Mutations in a minibinder against VapC

The target was the tRNA(fMet)-specific endonuclease VapC from Methanobrevibacter: MIFLETSFIINFHVLKIQNHERSKEIWEDIEDKEMAISEMVIYETLTVLRKLNQNNKKLKEVHDFLVNSQNIKVFEDVIYYEKALKETFINPVGFFDNLSHVVMLANSIKEIASFDKDFDIFEDIKRIY

The starting design was a 63-residue minibinder: QTLAERFEGNLSPELAVFFYRRALAKGVFDREILEELAAAFKESDNPDYQEIARLIEDYLARQ

Computed backbone of the complex, before any changes:
Amino acid sequence: MIFLETSFIINFHVLKIQNHERSKEIWEDIEDKEMAISEMVIYETLTVLRKLNQNNKKLKEVHDFLVNSQNIKVFEDVIYYEKALKETFINPVGFFDNLSHVVMLANSIKEIASFDKDFDIFEDIKRIY
Amino acid sequence: QTLAERFEGNLSPELAVFFYRRALAKGVFDREILEELAAAFKESDNPDYQEIARLIEDYLARQ
Repeated sequence: MIFLETSFIINFHVLKIQNHERSKEIWEDIEDKEMAISEMVIYETLTVLRKLNQNNKKLKEVHDFLVNSQNIKVFEDVIYYEKALKETFINPVGFFDNLSHVVMLANSIKEIASFDKDFDIFEDIKRIY
Repeated sequence: QTLAERFEGNLSPELAVFFYRRALAKGVFDREILEELAAAFKESDNPDYQEIARLIEDYLARQ
């Protein structure tokens, strides 16, 4: 199972940004596998798309892709708040990176599709980029 | 690095507000953690973090 982080999702859906072509290559390798997102990834993705001036049709298309794809599972994340906060006090990355890591560990997810190098601090997961 | 700065470095403050609204509705916190978070967010100049502090204080007042 592969966790999809917001930077991957944005680069996959938005033309003319730096990692769009690389994200398409990654997608070809992973599209047949089980994939995972958290609830916060959905909200972050839609917020970033709006800041990139994407129209409401695009936002709806990406939202429906995330929530309606048969092989993408949406995990609840707020229940891991205390564990993520404890990690945030002891390591150099922010709370929402730690939240994603805790969601991954709790669900035995060891791979993350992400262009965010901050995930490289987690020795128990592998970043696909 | 402050608690507020660690949150700011990962997501926009508006997403942090949304996360805390959901987390408070689930009742997933202990009181000591909430008091520490409210105090930390109250010290921020960012109006969204001030809103988080207010949400926490309102929740604690209803307990």

The target site was mostly helical, with hydrophobic residues such as Met40, Tyr43, Val78, Tyr81, Phe95 and Phe96 alongside the acidic Glu39, Asp77 and Glu82. Every structure and outcome here came from computation, not experiment. Mutations were always in the binder, and the residues they touched were the target's.

1. We began with Asn10→Lys/Arg22→Ile, in a loop and helix 2. Neither original residue had assignable contacts, because the starting design could not be placed reliably on the target. The mutant ranked lower. It could not be placed either, leaving no structural explanation, and the start remained the running best.

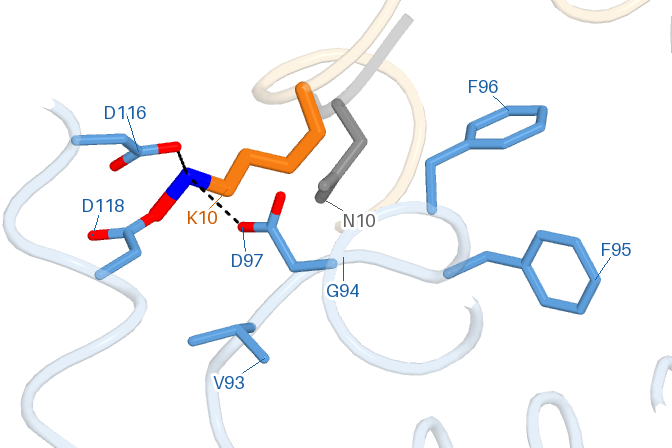
Asn10→Lys near target Phe95, Phe96 and Asp97, with the old side chain gray, the new one orange and target residues blue. These views use one predicted model apiece and draw its polar contacts as dashes; the description keeps to bonds found in a majority of the models.

2. Next came Phe18→Ile in helix 2, again with no known contacts beforehand. The predicted effect was positive, and this became the running best. The binder now had a defined position, with Ile18 against target Tyr43. The smaller, branched side chain probably fitted there better than a ring.

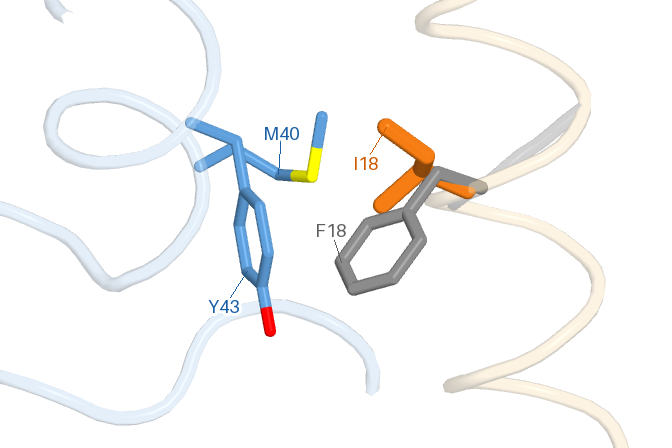
Phe18→Ile beside target Met40 and Tyr43.

3. Phe7→Leu/Asn10→Leu/Val28→Met/Leu37→Tyr spanned helix 1, two loops and helix 3. Phe7 had grazed target Tyr81, Leu85 and Phe95, and Asn10 had hydrogen-bonded to Asp97. Val28 had touched Val78 and Ile79, while Leu37 met Tyr81. This mutant ranked far lower. Its placement became uncertain, perhaps through crowding or the lost hydrogen bond, though no mutation could be singled out.

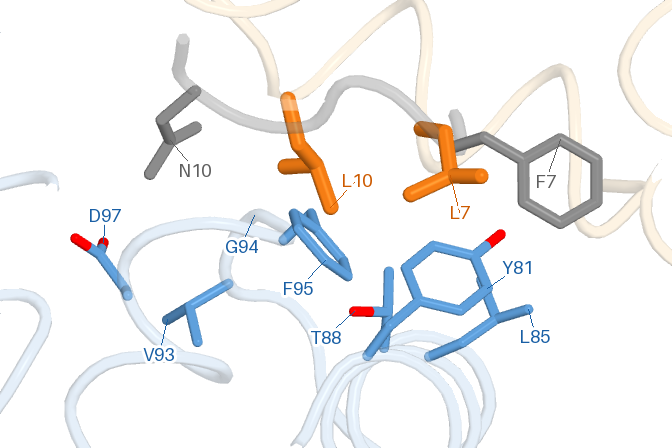
Asn10→Leu and Phe7→Leu laid onto the earlier pose, near target Leu85, Phe95 and Asp97.

4. Phe7→Leu/Asn10→Ser/Leu11→Gly/Asp30→Lys revisited the first two of those positions and added two loop residues: Leu11, which lay against target Phe96, and Asp30, close to target Glu82. It ranked higher, and all four mutations were carried forward. Leu7 settled against Leu85 and Phe95, Ser10 met Gly94 and Phe95, and binder Leu15 reached Phe96 as Gly11 let go. Lys30 formed a salt bridge with Glu82 and a backbone hydrogen bond with Tyr81. Turning repulsion into attraction plausibly helped, although the credit belonged to the set.

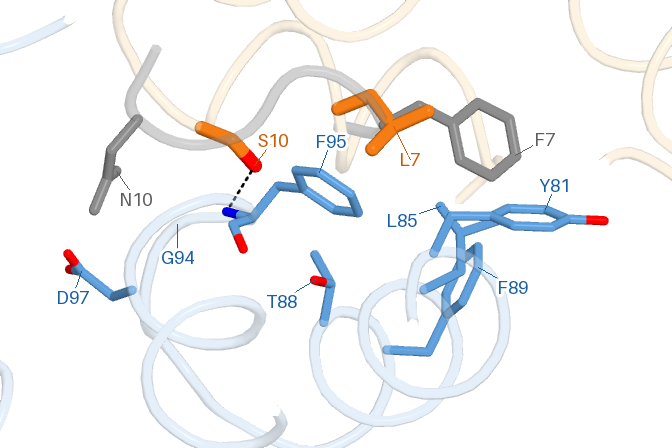
Asn10→Ser and Phe7→Leu with target Leu85, Gly94, Phe95 and Asp97.

5. Asp58→Glu lengthened a helix 4 side chain that had no lasting target contact. The predicted effect was neutral, and the mutation was not kept. Glu58 also stayed off the interface, which probably explained the result, although binder Arg6 lost contacts with target Thr88 and Asn91.

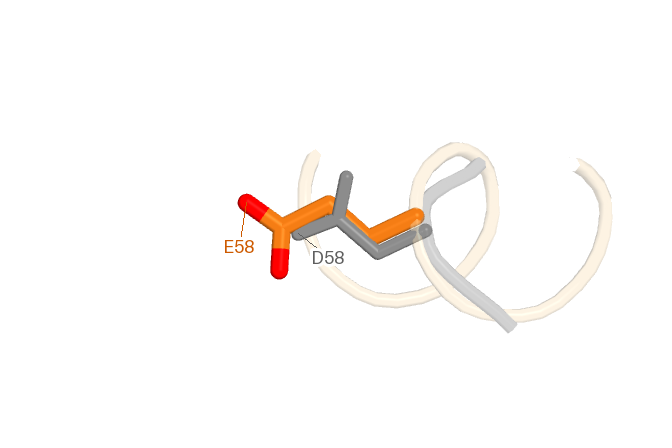
Asp58→Glu, with no target residue close enough to draw.

6. In Ser10→Asp/Ile18→Phe, the serine had rested on target Gly94 and Phe95, and the isoleucine on Tyr43. The pair ranked lower than the running best. Asp10 sat near the target's acidic Asp97, Asp116 and Asp118, while Phe18 found no steady partner. Both repulsion and lost packing may have contributed.

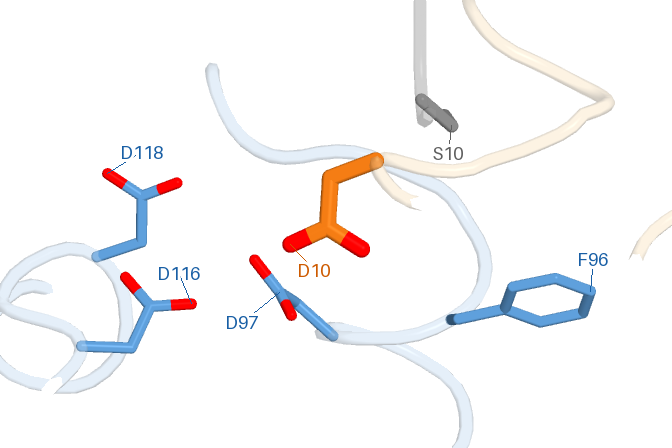
Ser10→Asp near target Asp97, Asp116 and Asp118, with the old binder laid onto the new pose.

7. Arg6→His/Arg22→Phe replaced two arginines. Arg6, in helix 1, had touched target Thr88 and Phe89 and hydrogen-bonded to the backbone of Thr88 and Asn91. Arg22 had lain against Tyr43 and Val78 and formed salt bridges with Glu39 and Asp77. The predicted effect was strongly negative. No reliable placement remained, presumably because the rings could not reproduce arginine's reach and charge.

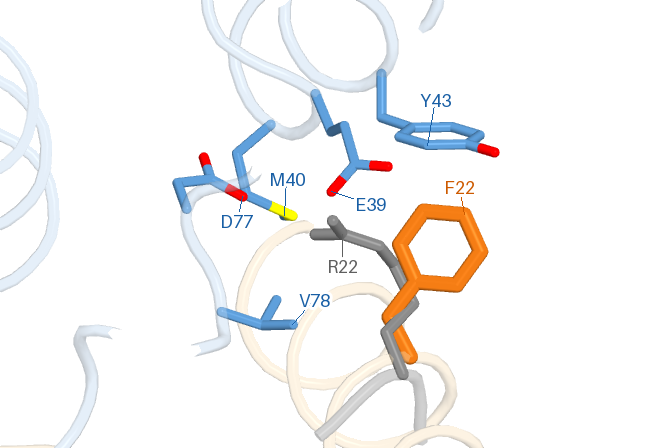
Arg22→Phe among target Glu39, Tyr43, Asp77 and Val78.

8. Leu15→Arg altered a helix 2 residue nestled among target Met40, Tyr43, Glu44 and Phe96. The mutant ranked lower. Arg15 gained a salt bridge with Glu44 but lost Tyr43, suggesting that a compact hydrophobic fit mattered more here than a charge pair.

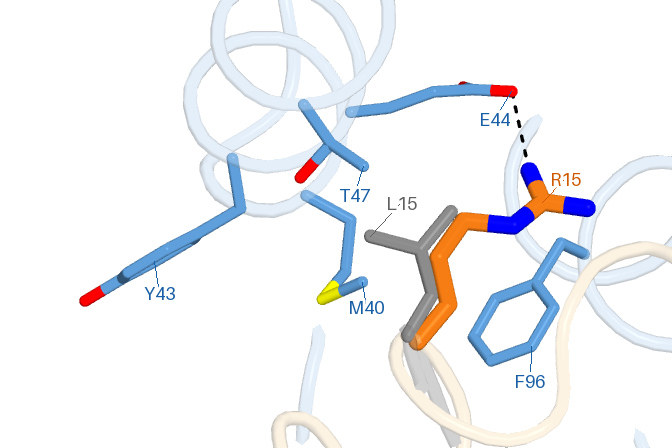
Leu15→Arg with target Met40, Tyr43, Glu44 and Phe96.

9. Leu15→His/Ser44→Lys changed that same leucine and a loop serine with no steady target contact. Here the predicted effect was negative. His15 traded target Tyr43 for Thr47, and binder Lys44 stayed unengaged. The polar ring was the likelier cause, though it was not tested alone.

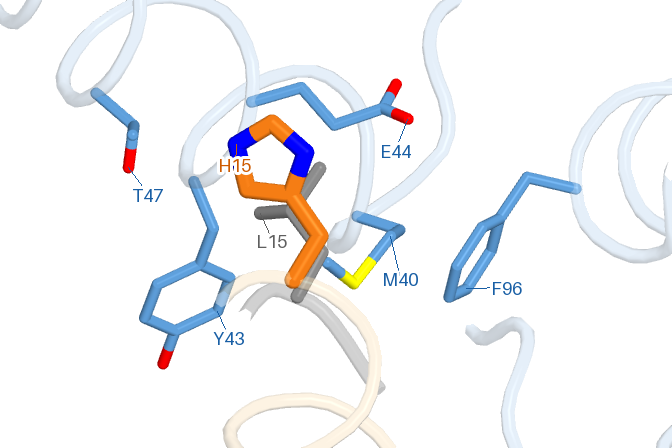
Leu15→His with target Met40, Tyr43, Thr47 and Phe96.

10. Arg6→Lys/Phe29→Val involved the arginine bonded to the target's backbone and a loop residue touching target Tyr81. The result ranked far lower. Val29 still reached Tyr81, but Lys6 held no steady contact, and binder Ser10 and Glu14 lost contacts too. Charge alone seemed insufficient at position 6, although the smaller valine may also have been costly.

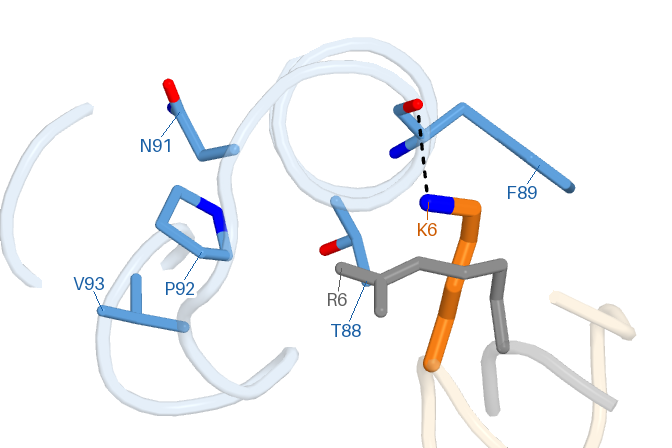
Arg6→Lys near target Thr88, Phe89 and Asn91.

11. Ile18→Phe/Lys30→Asp restored two starting residues where the running best contacted target Tyr43, Tyr81 and Glu82. A large negative effect was predicted. Phe18 disengaged and Asp30 again faced the like-charged Glu82, supporting the earlier readings of both positions without separating them.

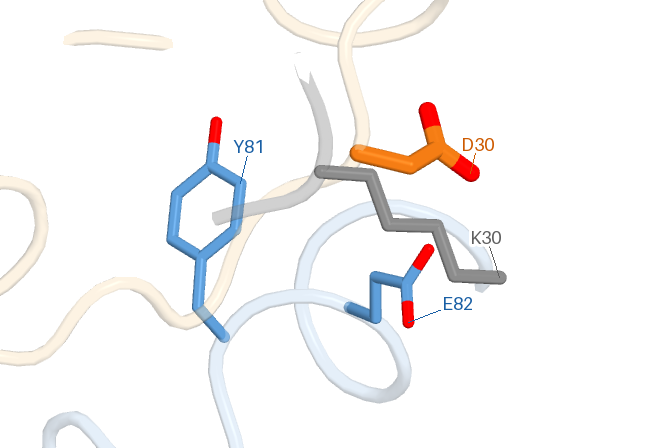
Lys30→Asp beside target Tyr81 and Glu82.

12. Glu14→Phe/Leu15→Val changed neighbors in helix 2, one salt-bridged to target Lys51 and the other seated between Tyr43 and Phe96. This mutant ranked lower. Phe14 only brushed Thr47, and Val15 reached neither target ring. The missing salt bridge and the shorter side chain were both plausible causes.

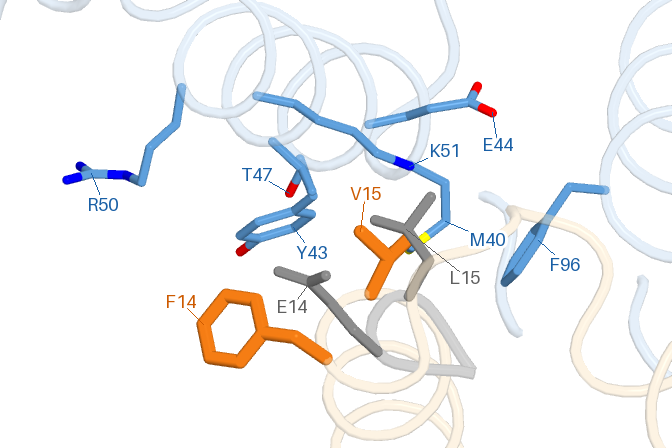
Leu15→Val and Glu14→Phe with target Tyr43, Thr47, Lys51 and Phe96.

13. Then came Thr2→Arg/Leu7→Ile/Ile18→Glu/Phe19→Trp. Thr2, near the binder's start, had no steady partner, Leu7 touched target Leu85 and Phe95, and Ile18 touched Tyr43. Phe19, in helix 2, sat among target Met40, Val78, Tyr81, Phe95, Phe96 and Leu99. The mutant ranked far lower and could no longer be placed with confidence. Putting a charge into hydrophobic packing at position 18 was one possible reason among several.

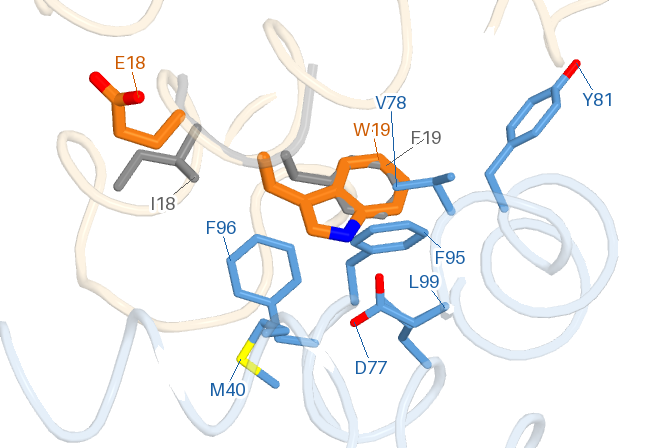
Phe19→Trp and Ile18→Glu near target Met40, Val78, Phe95 and Phe96.

14. Leu15→Phe/Ala23→Met enlarged two helix 2 residues, the leucine beside target Tyr43 and an alanine against target Val78. Their predicted effect was strongly negative. Phe15 added Thr47 to its contacts and Met23 added Tyr81, but binder Ser10 lost Gly94 and Phe95, and Val28 lost Ile79. The extra bulk may have pushed the binder's loops away.

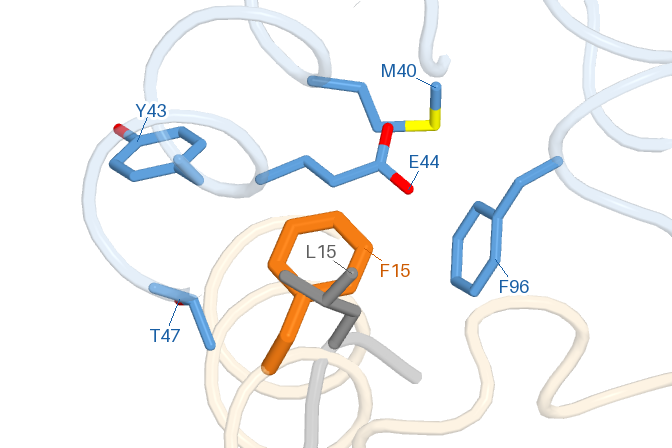
Leu15→Phe among target Met40, Tyr43, Thr47 and Phe96.

15. Arg6→Gly/Phe19→Trp removed the side chain by target Thr88 and Phe89 and enlarged the ring in the target's hydrophobic patch. The combination ranked lower. Trp19 kept the same partners, while Gly6 made only a backbone hydrogen bond with Phe95. Losing arginine's contacts probably hurt, though crowding by tryptophan remained possible.

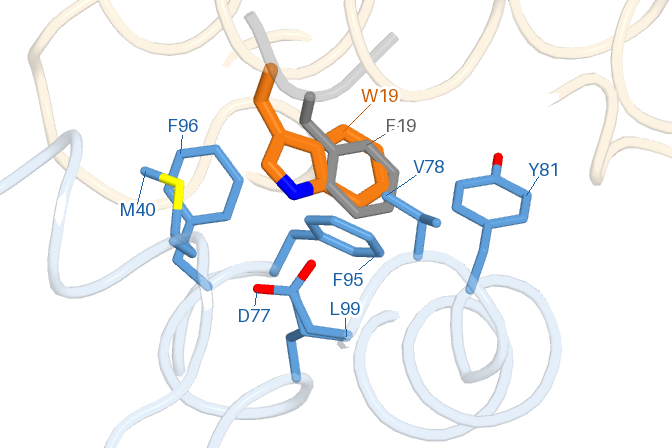
Phe19→Trp with target Met40, Val78, Tyr81, Phe95, Phe96 and Leu99.

16. In Ala16→Asn/Ala40→Gly, the first alanine, in helix 2, had only skimmed target Phe96, and the second, in helix 3, had no steady contact. The mutant ranked higher and became the running best. Asn16 rested against Phe96, and binder Arg6 gained a hydrogen bond to the backbone of target Val93. Asparagine's longer reach may have helped, but its effect was not isolated.

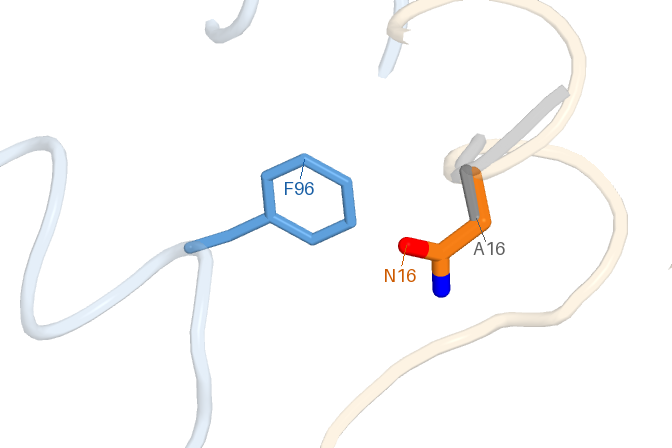
Ala16→Asn beside target Phe96.

17. Arg6→Met/Ile33→Glu replaced that hydrogen-bonding arginine and a helix 3 residue lying on target Tyr81. The predicted effect was negative. Met6 still touched Thr88 and Phe89 but made no hydrogen bonds, and Glu33 merely grazed Tyr81 and Leu85. Either the lost bonds or the looser packing could have been responsible.

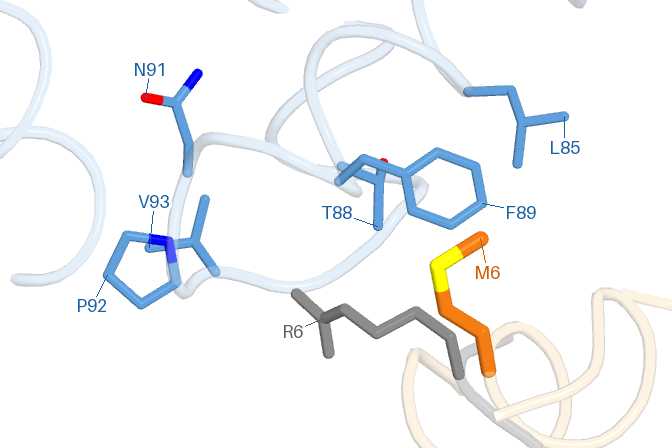
Arg6→Met near target Thr88, Phe89, Asn91 and Val93.

18. Glu8→Met/Lys42→Arg changed residues in helices 1 and 3, neither in steady contact with the target. This mutant ranked higher and was kept. The new side chains also stayed off the interface. Elsewhere, binder Ser10 regained target Phe95 and hydrogen-bonded to the backbone of Phe96, while Arg22 reached Met40. The contacts did not reveal how the mutations brought this about.

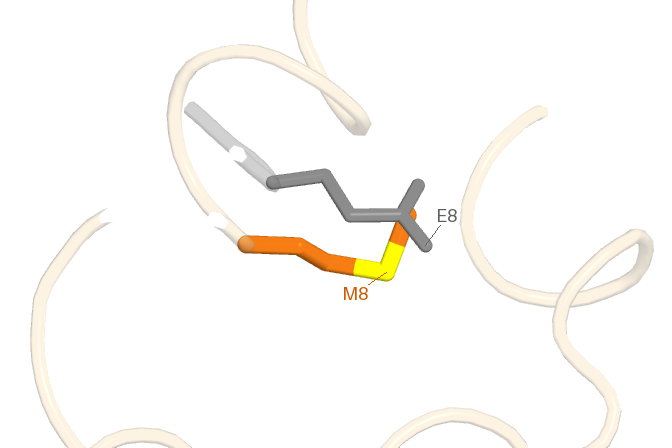
Glu8→Met, with no target residue within drawing distance.

That last mutant was the best overall: QTLAERLMGSGSPELNVIFYRRALAKGVFKREILEELAAGFRESDNPDYQEIARLIEDYLARQ

It carried Phe7→Leu/Glu8→Met/Asn10→Ser/Leu11→Gly/Ala16→Asn/Phe18→Ile/Asp30→Lys/Ala40→Gly/Lys42→Arg, ranked far higher than the start, and had a confidently predicted interface.

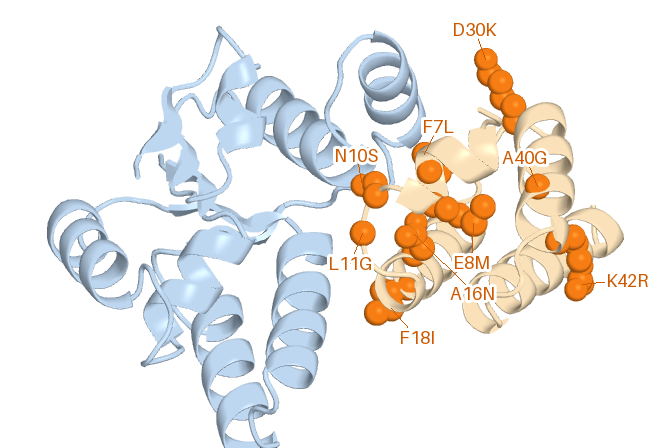
The final complex, with the target pale blue, the binder pale orange and side chains that differ from the start as orange spheres.

So what did this target want? The predictions favored a closely fitted hydrophobic face on binder helix 2: leucine at 15, isoleucine at 18 against target Tyr43, and phenylalanine at 19 among target Met40, Val78, Phe95, Phe96 and Leu99. Around that face, they favored positive charges, with Arg22 meeting target Glu39 and Asp77, and Lys30 meeting Glu82. The best designs also had Arg6 donating hydrogen bonds to the target's backbone, Leu7 against Leu85 and Phe95, and a small, uncharged serine at 10.

The predictions argued against acids at binder positions 10 and 30, a phenyl ring at 18, extra bulk at 15 and 23 together, and replacing Arg6 or Arg22. Only the preferences at 15 and 18 had support from single mutations; the rest were inferred from combinations and modelled contacts.